# Substitutions in an antibody Fv directed at a GIY-YIG nuclease family protein

The target was a GIY-YIG nuclease family protein from the Bacteroidota/Chlorobiota group.

Target sequence: MYFTYVLYSESADRIYVGYSHDPEKRLWYHNEGLAFATKPYRPWILIYSKPFAERSQAMRHEKELKTHSGRTWIRDHLLKDGVRQRPD

Starting Fv, numbered sequentially along each chain: VH: EVKLVESGGDLVKPGGSLKLSCAASGFTVDPYIMSWVRQTPDKRLEWVATIFGAGGKQYYPDSVKGRFTISRDNAKNTLYLQMSSLKSEDTAMYYCARRKPSNPFGYNYWGQGTTVTVSS VL: DIELTQSPSSLTVTAGEKVTMSCKSSQSVSPNYGGNNILTWYQQKPGQPPKLLIYWASENESGVPDRFTGSGSGRDFTLTISSVQAEDLAVYYCQNGTISSNTFGAGTKLELK

Predicted starting complex, target first:
């Protein structure tokens, strides 16, 4: 089983899209600072993971989510404006 | 073993305030998205709040917006729900729940709940 | 917000029977980016919190027996239990939503004779 997954950095307001057999292990890997591209924007949270039977399906969905329309869909459905917690 | 334990439920009068706590063990609440879900006496389930890992984003239904505030203290591994202007329709069992990372809106771990009763 | 209508409200069956229950969405769902296909089923046994059963409409949660099957798309979703066992006595809830709108059905109570 293969997954297309989406990570979000709250501090940087950044999206990362990937695919993996194990999205939770990949989240751990990114948050340990083991990937150059994501290290500066830690911590990350996993906001989306969609299962597929075949790797090619997960890769196709990853490519779709990396487009402008895919990233817009992520922001509109998964990150829509929230109420910020007051500091204290 | 993943465990969530709610506390702070009580009998309160309409217009009152109450703060619920959820202690987590067997995992760190960071980086998980956490929620409160309530079950009313008629057994309906209602989502009442969601908070992101660092606490920068919070979400509420219109029925509690402006009255309830979800918060987290990641150093204490604890989630909170501050409730104010309580109404009789807020009477429910309140559950703390962890969002399944592989299901954007589903909850794979729930606490046992804490009961809030709003009555004159 | 999306309304979810579950039917029937209750079922009484004999152990070993096949059971089918319905969850219908007030809005049509396209099976593309996972709109209402993010449909989740929960089992709640008496005195317990809900337990996640099915996610993404048809994916069984780890440890859920194969006799539980989720199906459907668009507006119409179904939970099927192929051969009901005594431990399946529960209320079953469906759930759908977005990050800012999260809705549960009213539930289907399963009872055994």
């Amino acid at each position: 089983m293969y997954f297309t997954y989406v990570l979000y950095s709250e501090s940087a307001d950044r999206i990362y899209v990937g695919y993996s057999h194990d999205p939770e292990k990949r989240l751990w890997y990114h948050n340990e600072g083991l990937a150059f591209a994501t290290k500066p924007y830690r911590p990350w949270i996993l906001i989306y993971s969609k299962p597929f039977a075949e790797r090619s399906q997960a890769m196709r969905h990853e490519k779709e989510l990396k487009t402008h329309s895919g990233r817009t869909w992520i922001r509109d459905h998964l990150l829509k404006d929230g109420v910020r917690q007051r500091p204290d | 073993e993943v465990k969530l334990v709610e506390s702070g439920g009580d009998l309160v009068k309409p217009g009152g305030s109450l703060k619920l706590s959820c202690a987590a063990s067997g995992f760190t609440v960071d980086p998980y998205i956490m929620s409160w879900v309530r079950q009313t006496p008629d057994k309906r389930l209602e989502w009442v709040a969601t908070i992101f890992g660092a606490g920068g984003k919070q979400y509420y239904p219109d029925s509690v917006k402006g009255r309830f505030t979800i918060s987290r203290d990641n150093a204490k591994n604890t989630l909170y729900l501050q409730m104010s202007s309580l109404k009789s329709e807020d009477t429910a069992m309140y559950y703390c729940a962890r969002r399944k990372p592989s299901n954007p809106f589903g909850y794979n771990y729930w606490g046992q709940g804490t009961t809030v009763t709003v009555s004159s | 917000d999306i309304e979810l209508t579950q039917s029937p409200s209750s079922l009484t069956v004999t152990a070993g029977e096949k059971v089918t229950m319905s969850c219908k969405s007030s809005q049509s769902v396209s099976p593309n980016y996972g709109g209402n296909n993010i449909l989740t089923w929960y089992q709640q046994k008496p005195g317990q919190p809900p337990k996640l059963l099915i996610y993404w409409a048809s994916e069984n949660e780890s440890g859920v027996p194969d006799r539980f099957t989720g199906s459907g798309s668009g507006r119409d979703f179904t939970l099927t239990i192929s051969s009901v066992q005594a431990e399946d006595l529960a209320v079953y809830y469906c759930q759908n939503g977005t990050i800012s709108s999260n809705t549960f059905g009213a539930g289907t109570k399963l009872e055994l004779k």

All structures and effects on binding described here came from computation rather than experiment.

## Round 1: heavy F52Y and S102H

Heavy F52Y with heavy S102H sharply reduced predicted binding relative to the starting design, which served as the baseline. In CDR-H2, F52 had nestled among target Y8, E10, I45 and L79, while S102 in CDR-H3 had grazed target S49. The variant could not be placed reliably, leaving the cause unresolved.

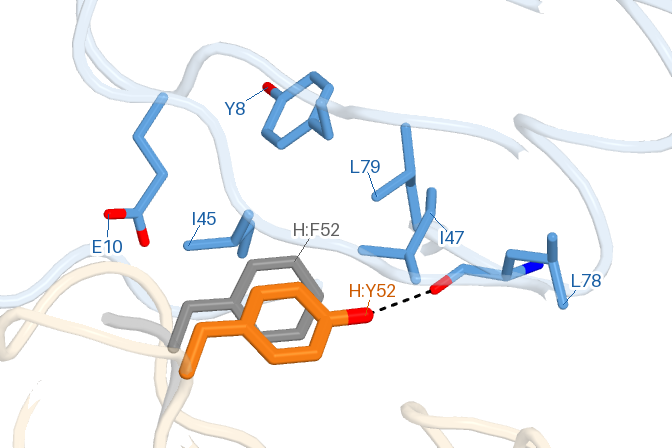
Heavy F52Y near target Y8, E10, I45 and L79, with the old side chain gray, the new one orange and target residues blue. Throughout, dashed lines are the polar contacts of just the one model drawn; a bond that most other predictions lack is treated as absent in the text.

## Round 2: heavy F52T and G55I

The variant with heavy F52T and G55I was predicted to bind far worse than the baseline. No dependable complex emerged. Threonine removed the ring from a largely hydrophobic site, and isoleucine replaced a glycine that had skimmed target E10 and Q85. Either could have unsettled CDR-H2.

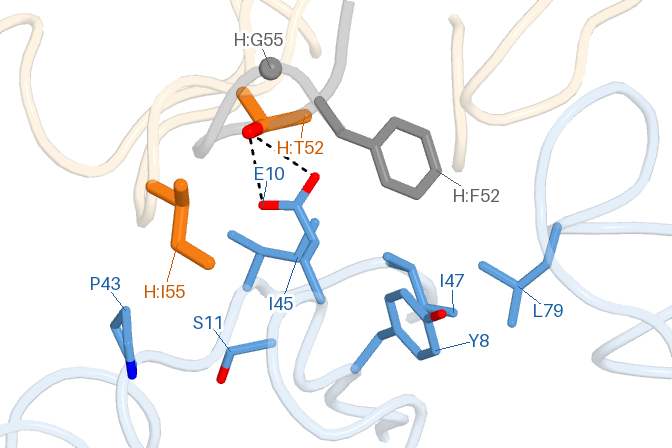
Heavy F52T and G55I near target Y8, E10, I45 and L79.

## Round 3: heavy Y59V and light I99P

For heavy Y59V with light I99P, modelled binding deteriorated severely. Heavy Y59 had hydrogen-bonded to the backbone of target L79, and light I99 in CDR-L3 had bonded backbone to backbone with target H77. Valine offered no hydroxyl and proline no amide hydrogen, but without a trustworthy pose these explanations remained conjecture.

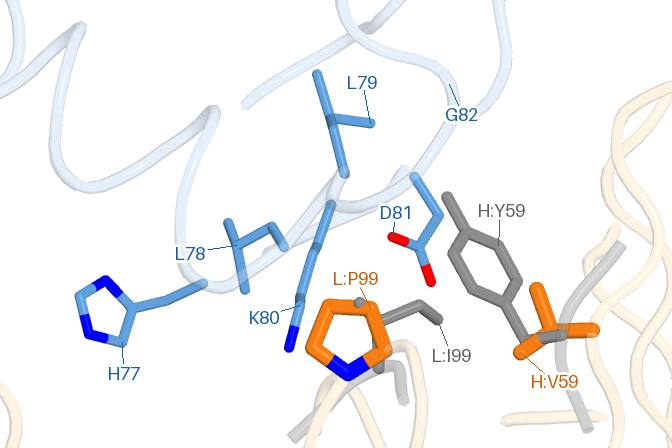
Light I99P and heavy Y59V beside target H77 through G82.

## Round 4: heavy K57P

Heavy K57P came out behind the baseline in the prediction. The lysine had lain against target Y8, whereas proline met target E10. The short ring probably lacked the reach to cover Y8, and may also have constrained CDR-H2.

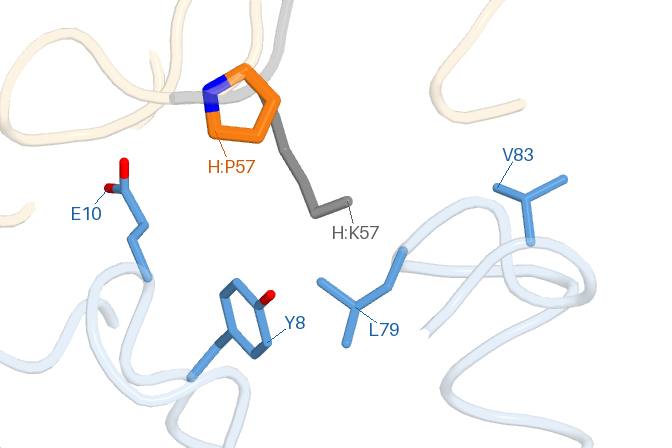
Heavy K57P with target Y8, E10, L79 and V83.

## Round 5: light I38F

Following light I38F, the Fv was expected to bind about as tightly as the baseline, and the substitution was not kept. This CDR-L1 position went from no steady contact to brushing target W73. Light N36 gained hydrogen bonds to target Y48 and K50, while light I99 lost its bond to target H77, changes that perhaps offset one another.

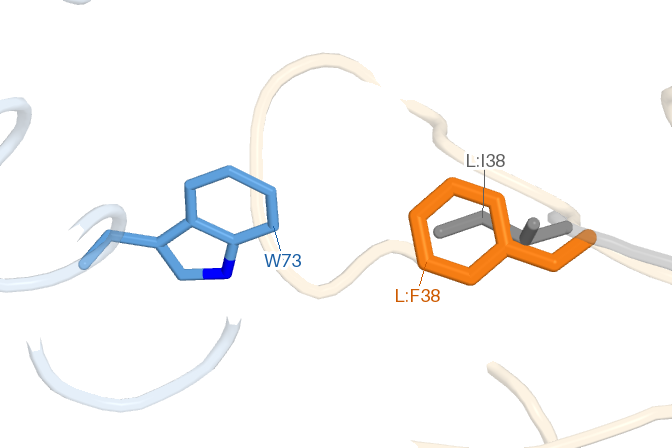
Light I38F beside target W73.

## Round 6: heavy P101S

Heavy P101S did essentially nothing to predicted binding and was set aside. In CDR-H3, proline had rested on target E24 and L46. Serine kept the L46 contact, hydrogen-bonded to E24 and paired its backbone with that of target S49. The new bonds may only have repaid the cost of shedding water and losing proline's rigidity.

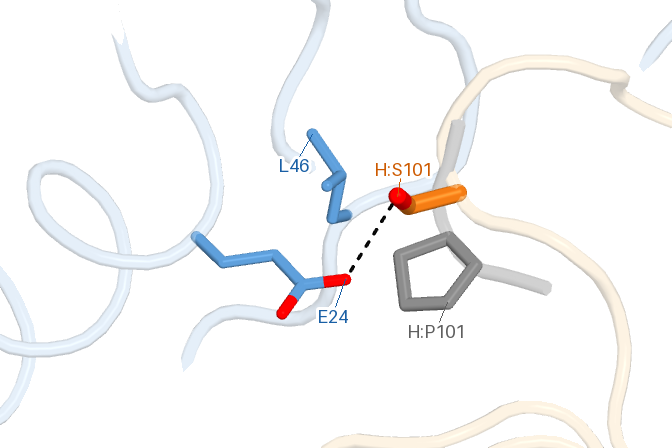
Heavy P101S with target E24 and L46.

## Round 7: light Y33F and I99R

The variant with light Y33F and I99R bound far worse in the model. Phenylalanine stayed against target L65, G70 and W73. Arginine formed a salt bridge with target D81 but gave up isoleucine's hold on target H77 and L78. The pose shifted, and heavy F52 left target Y8 and L79, suggesting that the new charge pair could not make up for a disturbed fit.

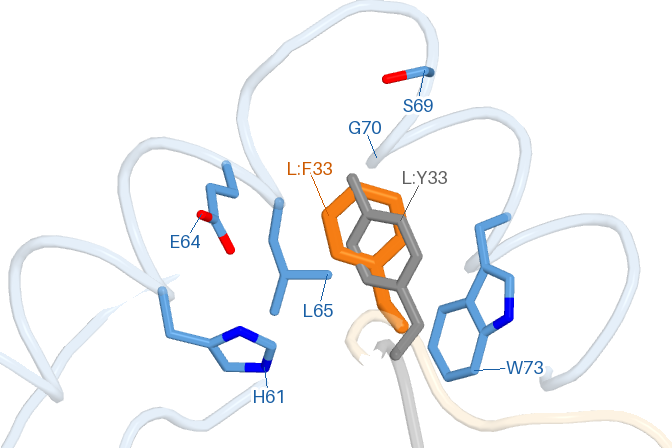
Light Y33F among target E64, L65, S69, G70 and W73.

## Round 8: heavy G55K and light Y33F

For heavy G55K with light Y33F, computed binding fell below the baseline. Phenylalanine again spread over the target's helical surface. Lysine engaged target E10, but heavy G53 and G56 lost their backbone bonds to that glutamate, and heavy K57 left target Y8. A distorted CDR-H2 was a plausible cause, although neither substitution was isolated.

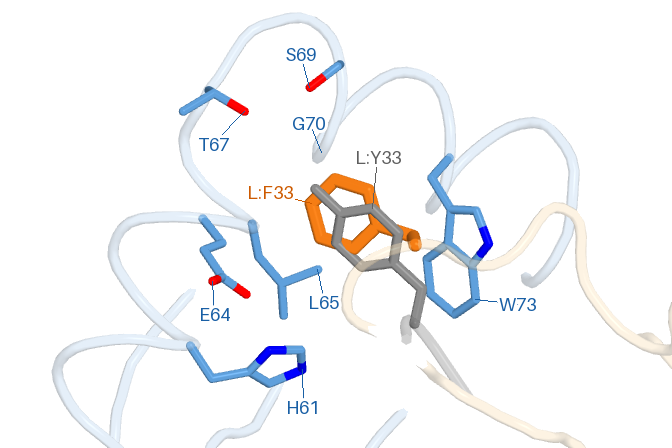
Light Y33F against target H61, E64, L65, S69, G70 and W73.

## Round 9: heavy Q58S and light Y33I

Heavy Q58S with light Y33I came out level with the baseline in the prediction, and neither was retained. Serine lost glutamine's packing against target V83 and Q85 but preserved the main-chain bond to V83 and added one from its side chain. Isoleucine covered the tyrosine's patch around target W73, suggesting that an aromatic ring was dispensable there.

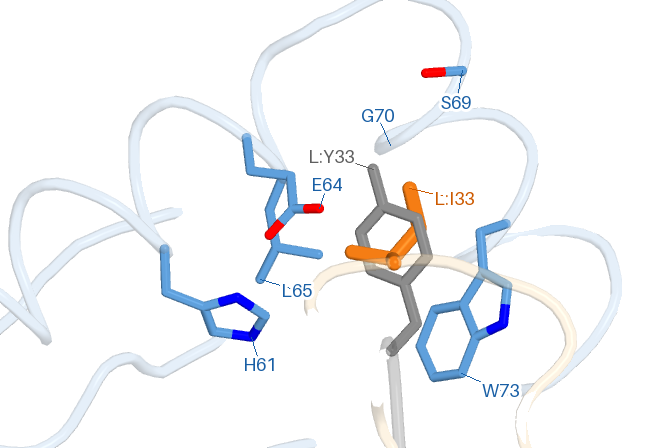
Light Y33I among target E64, L65, S69, G70 and W73.

## Round 10: heavy A54L and Q58I

Following heavy A54L and Q58I, predicted affinity stayed about the same, and the baseline stood. Leucine added contact with target E10 and P43, while isoleucine took over glutamine's contacts with target V83 and Q85. Both positions kept their backbone hydrogen bonds, which apparently mattered more than the side chains.

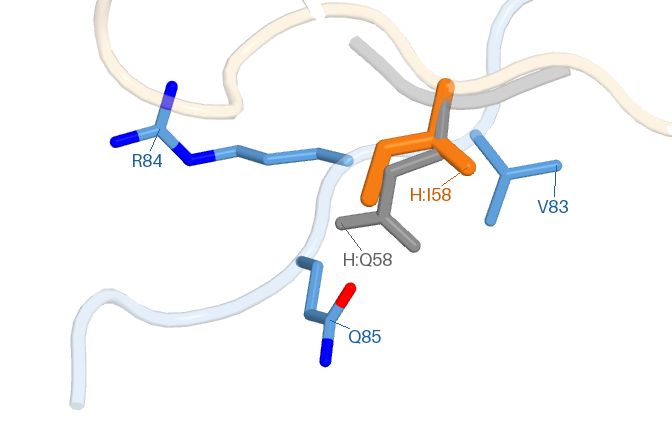
Heavy Q58I alongside target V83, R84 and Q85.

## Round 11: heavy I33V and light S100Y

Heavy I33V with light S100Y reduced predicted binding. In CDR-H1, isoleucine had spanned I45 and I47 on a target strand, but the shorter valine scarcely reached I45. Tyrosine leaned on target K80, while neighbouring light I99 lost its backbone bond to target H77. Thinner hydrophobic packing may have contributed, though the two effects were not separated.

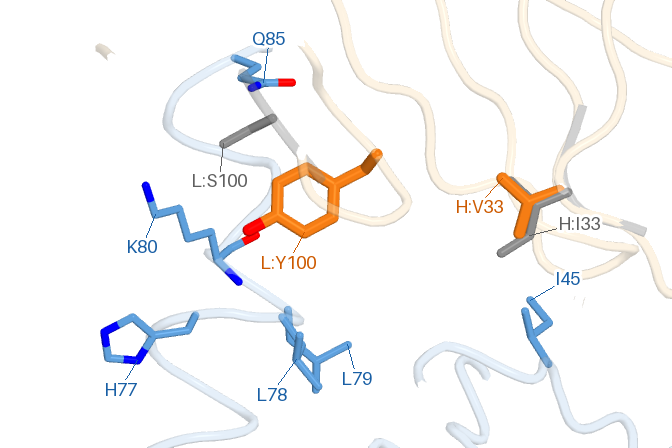
Light S100Y and heavy I33V near target I45, H77 and K80, with the old binder laid onto the new pose.

## Round 12: heavy G56R and K57R

The variant with heavy G56R and K57R was predicted to bind better and became the new baseline. R56 kept glycine's backbone bond to target E10 and added packing against E10 and S11. Where lysine had simply rested on target Y8, R57 also hydrogen-bonded to it and to the target L79 backbone, and formed a salt bridge with target D13.

Arginine's broad, charged guanidinium group seemed to suit this cluster of acceptors despite the nearby positive charges of target R75 and R84. The gain nevertheless belonged to the pair, since neither substitution was made alone.

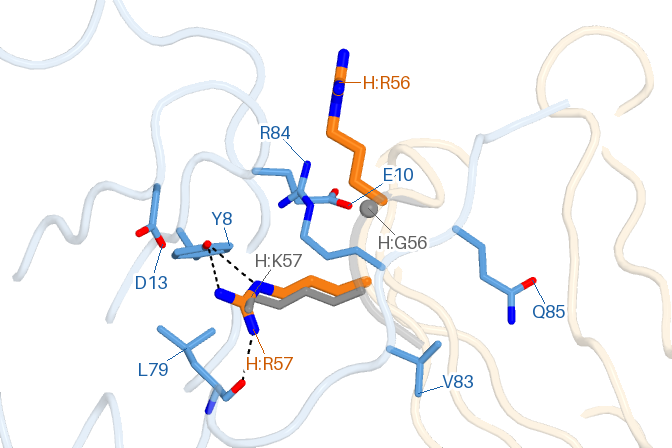
Heavy K57R and G56R with target Y8, E10, D13, L79 and R84.

## Round 13: heavy Y59M

For heavy Y59M, modelled binding deteriorated relative to the new baseline. Methionine still touched target L79 and G82 but lost tyrosine's contact with target D81 and its hydrogen bond to the L79 backbone. Hydrophobic bulk alone appeared insufficient against this loop.

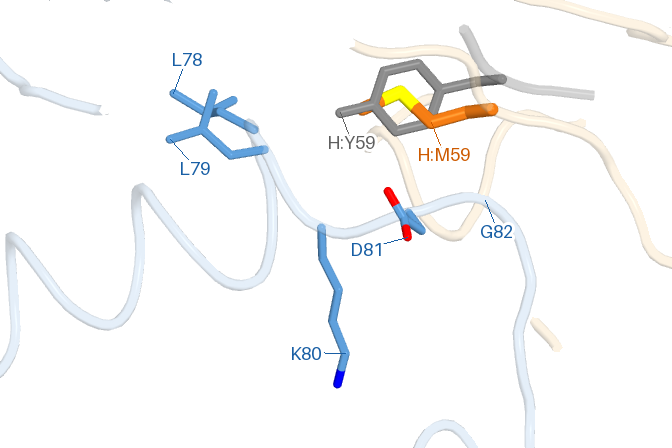
Heavy Y59M beside target L78 through G82.

## Round 14: heavy I33F and light P31S

Heavy I33F with light P31S came out far behind the baseline in the prediction. Phenylalanine retained contact with target I47 but lost I45. Light P31 had made a backbone hydrogen bond to target W73, whereas serine only skirted W73 and H77. A poorly fitting ring, a loosened CDR-L1 or both could have been responsible.

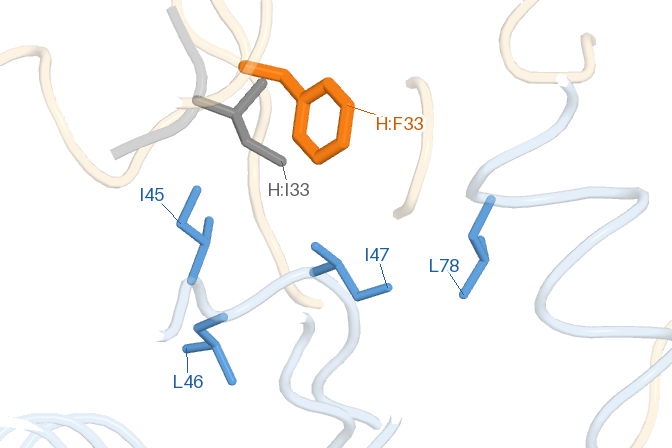
Heavy I33F near target I45, L46, I47 and L78.

## Round 15: heavy Y59I

Following heavy Y59I, the Fv was expected to bind less tightly. Isoleucine met target K80 in place of L79, D81 and G82, and adjacent heavy Q58 lost its backbone pairing with target V83. As with methionine, the hydrogen bond to L79 vanished, strengthening the inference that tyrosine's reach and hydroxyl mattered.

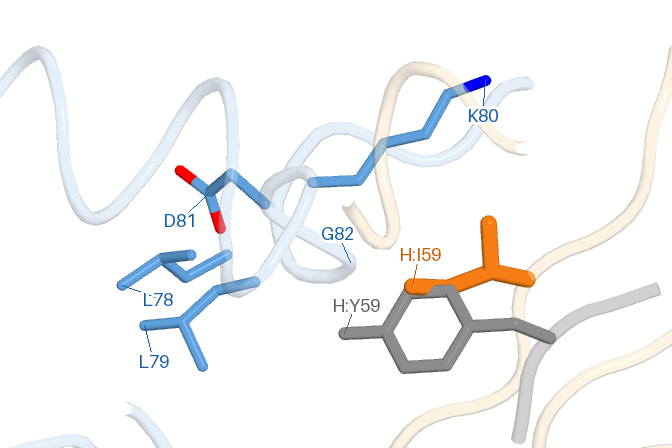
Heavy Y59I beside target L79, K80, D81 and G82.

## Round 16: heavy R57Q and F105Q

Heavy R57Q with heavy F105Q weakened predicted binding. Q57 hydrogen-bonded to target Y8 and R84 but lost the salt bridge with target D13 and the bond to L79. In CDR-H3, Q105 gave up phenylalanine's contact with target L78 and merely brushed H77. Any relief of charge repulsion was apparently outweighed by these combined losses.

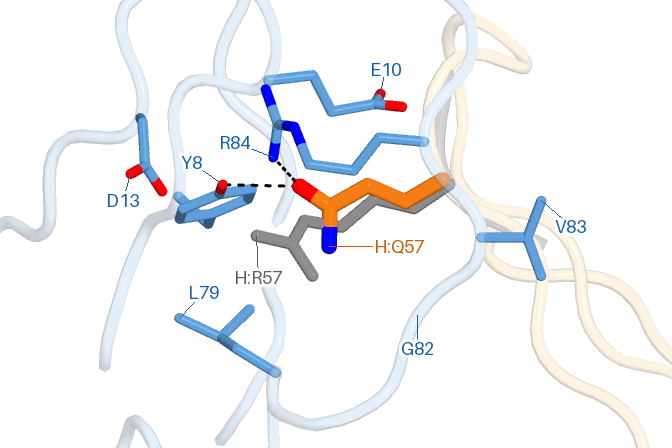
Heavy R57Q with target Y8, D13, L79 and R84.

## Round 17: heavy S102G

The heavy S102G variant bound better in the model and was carried forward as the baseline. Serine had rested against target S49, whereas glycine formed backbone-to-backbone hydrogen bonds with target L46 and S49. Removing the side chain probably let CDR-H3 settle along the strand, a gain that survived the loss of packing between heavy P101 and target L46 and between heavy F105 and target L78.

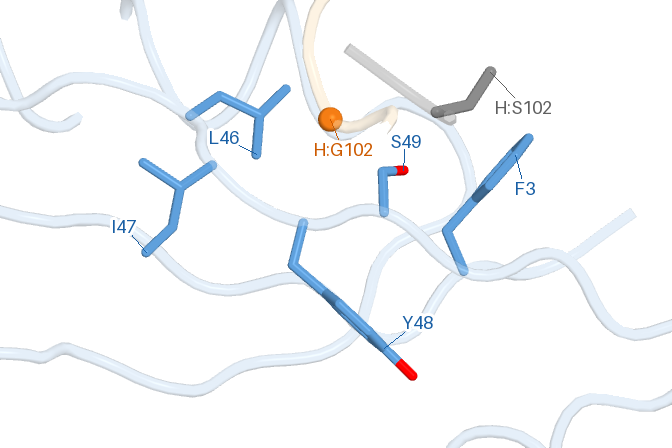
Heavy S102G alongside target L46, I47, Y48 and S49.

## Round 18: heavy G55Y

For heavy G55Y, computed binding declined, and the baseline was kept. Glycine's backbone bond to target E10 disappeared, and tyrosine made only glancing contact with target E10 and Q85. Consistent with the paired substitutions in rounds 2 and 8, this suggested that the loop needed glycine's freedom to curl around E10.

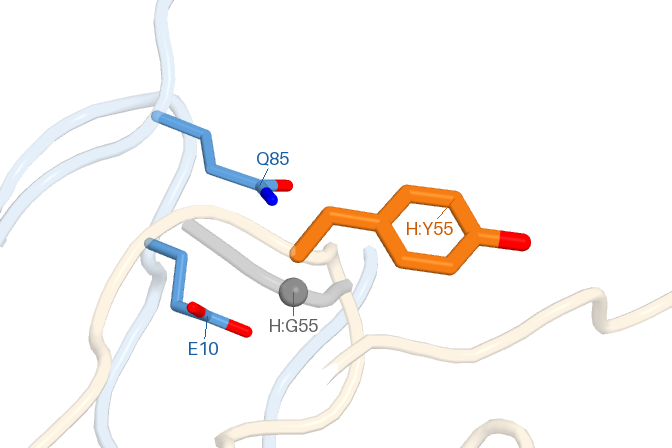
Heavy G55Y near target E10 and Q85.

## The resulting design

The best design came from round 17 and carried heavy G56R, K57R and S102G, with the light chain unchanged. It was predicted to bind far better than the starting Fv, through a confidently modelled interface.

Final sequence: VH: EVKLVESGGDLVKPGGSLKLSCAASGFTVDPYIMSWVRQTPDKRLEWVATIFGAGRRQYYPDSVKGRFTISRDNAKNTLYLQMSSLKSEDTAMYYCARRKPGNPFGYNYWGQGTTVTVSS VL: DIELTQSPSSLTVTAGEKVTMSCKSSQSVSPNYGGNNILTWYQQKPGQPPKLLIYWASENESGVPDRFTGSGSGRDFTLTISSVQAEDLAVYYCQNGTISSNTFGAGTKLELK

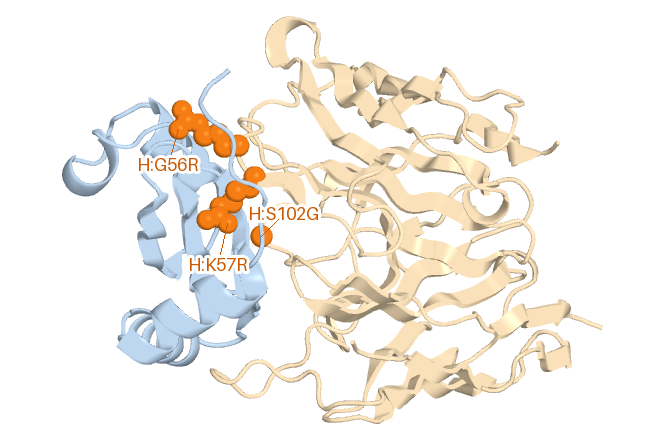
The whole final complex, with the target pale blue, the binder pale orange and the side chains that differed from the start as orange spheres.

## What the target wanted from a binder

The predictions favored a CDR-H2 whose backbone, from heavy positions 53 to 56, wrapped around target E10, with glycine at 55. They favored arginines together at heavy 56 and 57, the latter reaching target Y8, D13 and L79, and tyrosine at heavy 59 to bond with the L79 backbone. In CDR-H3, glycine at heavy 102 was preferred for main-chain pairing with target L46 and S49.

Hydrophobic contact around target I45 came from heavy F52 and I33, both best left alone, although they were altered only alongside other substitutions. The light chain extended the interface, with light Y33 near target W73, light W56 over target Y48 to P51, and light I99 along target H77 to K80. Heavy 54, 58 and 101 and light 33 and 38 tolerated certain replacements without predicted benefit.

The predictions argued against bulky side chains at heavy 55, proline at heavy 57 and purely nonpolar replacements at heavy 59. Less directly, they also disfavored proline or arginine at light 99. Added contacts alone did not ensure a gain, and both improvements came with the backbone grip on target E10 intact.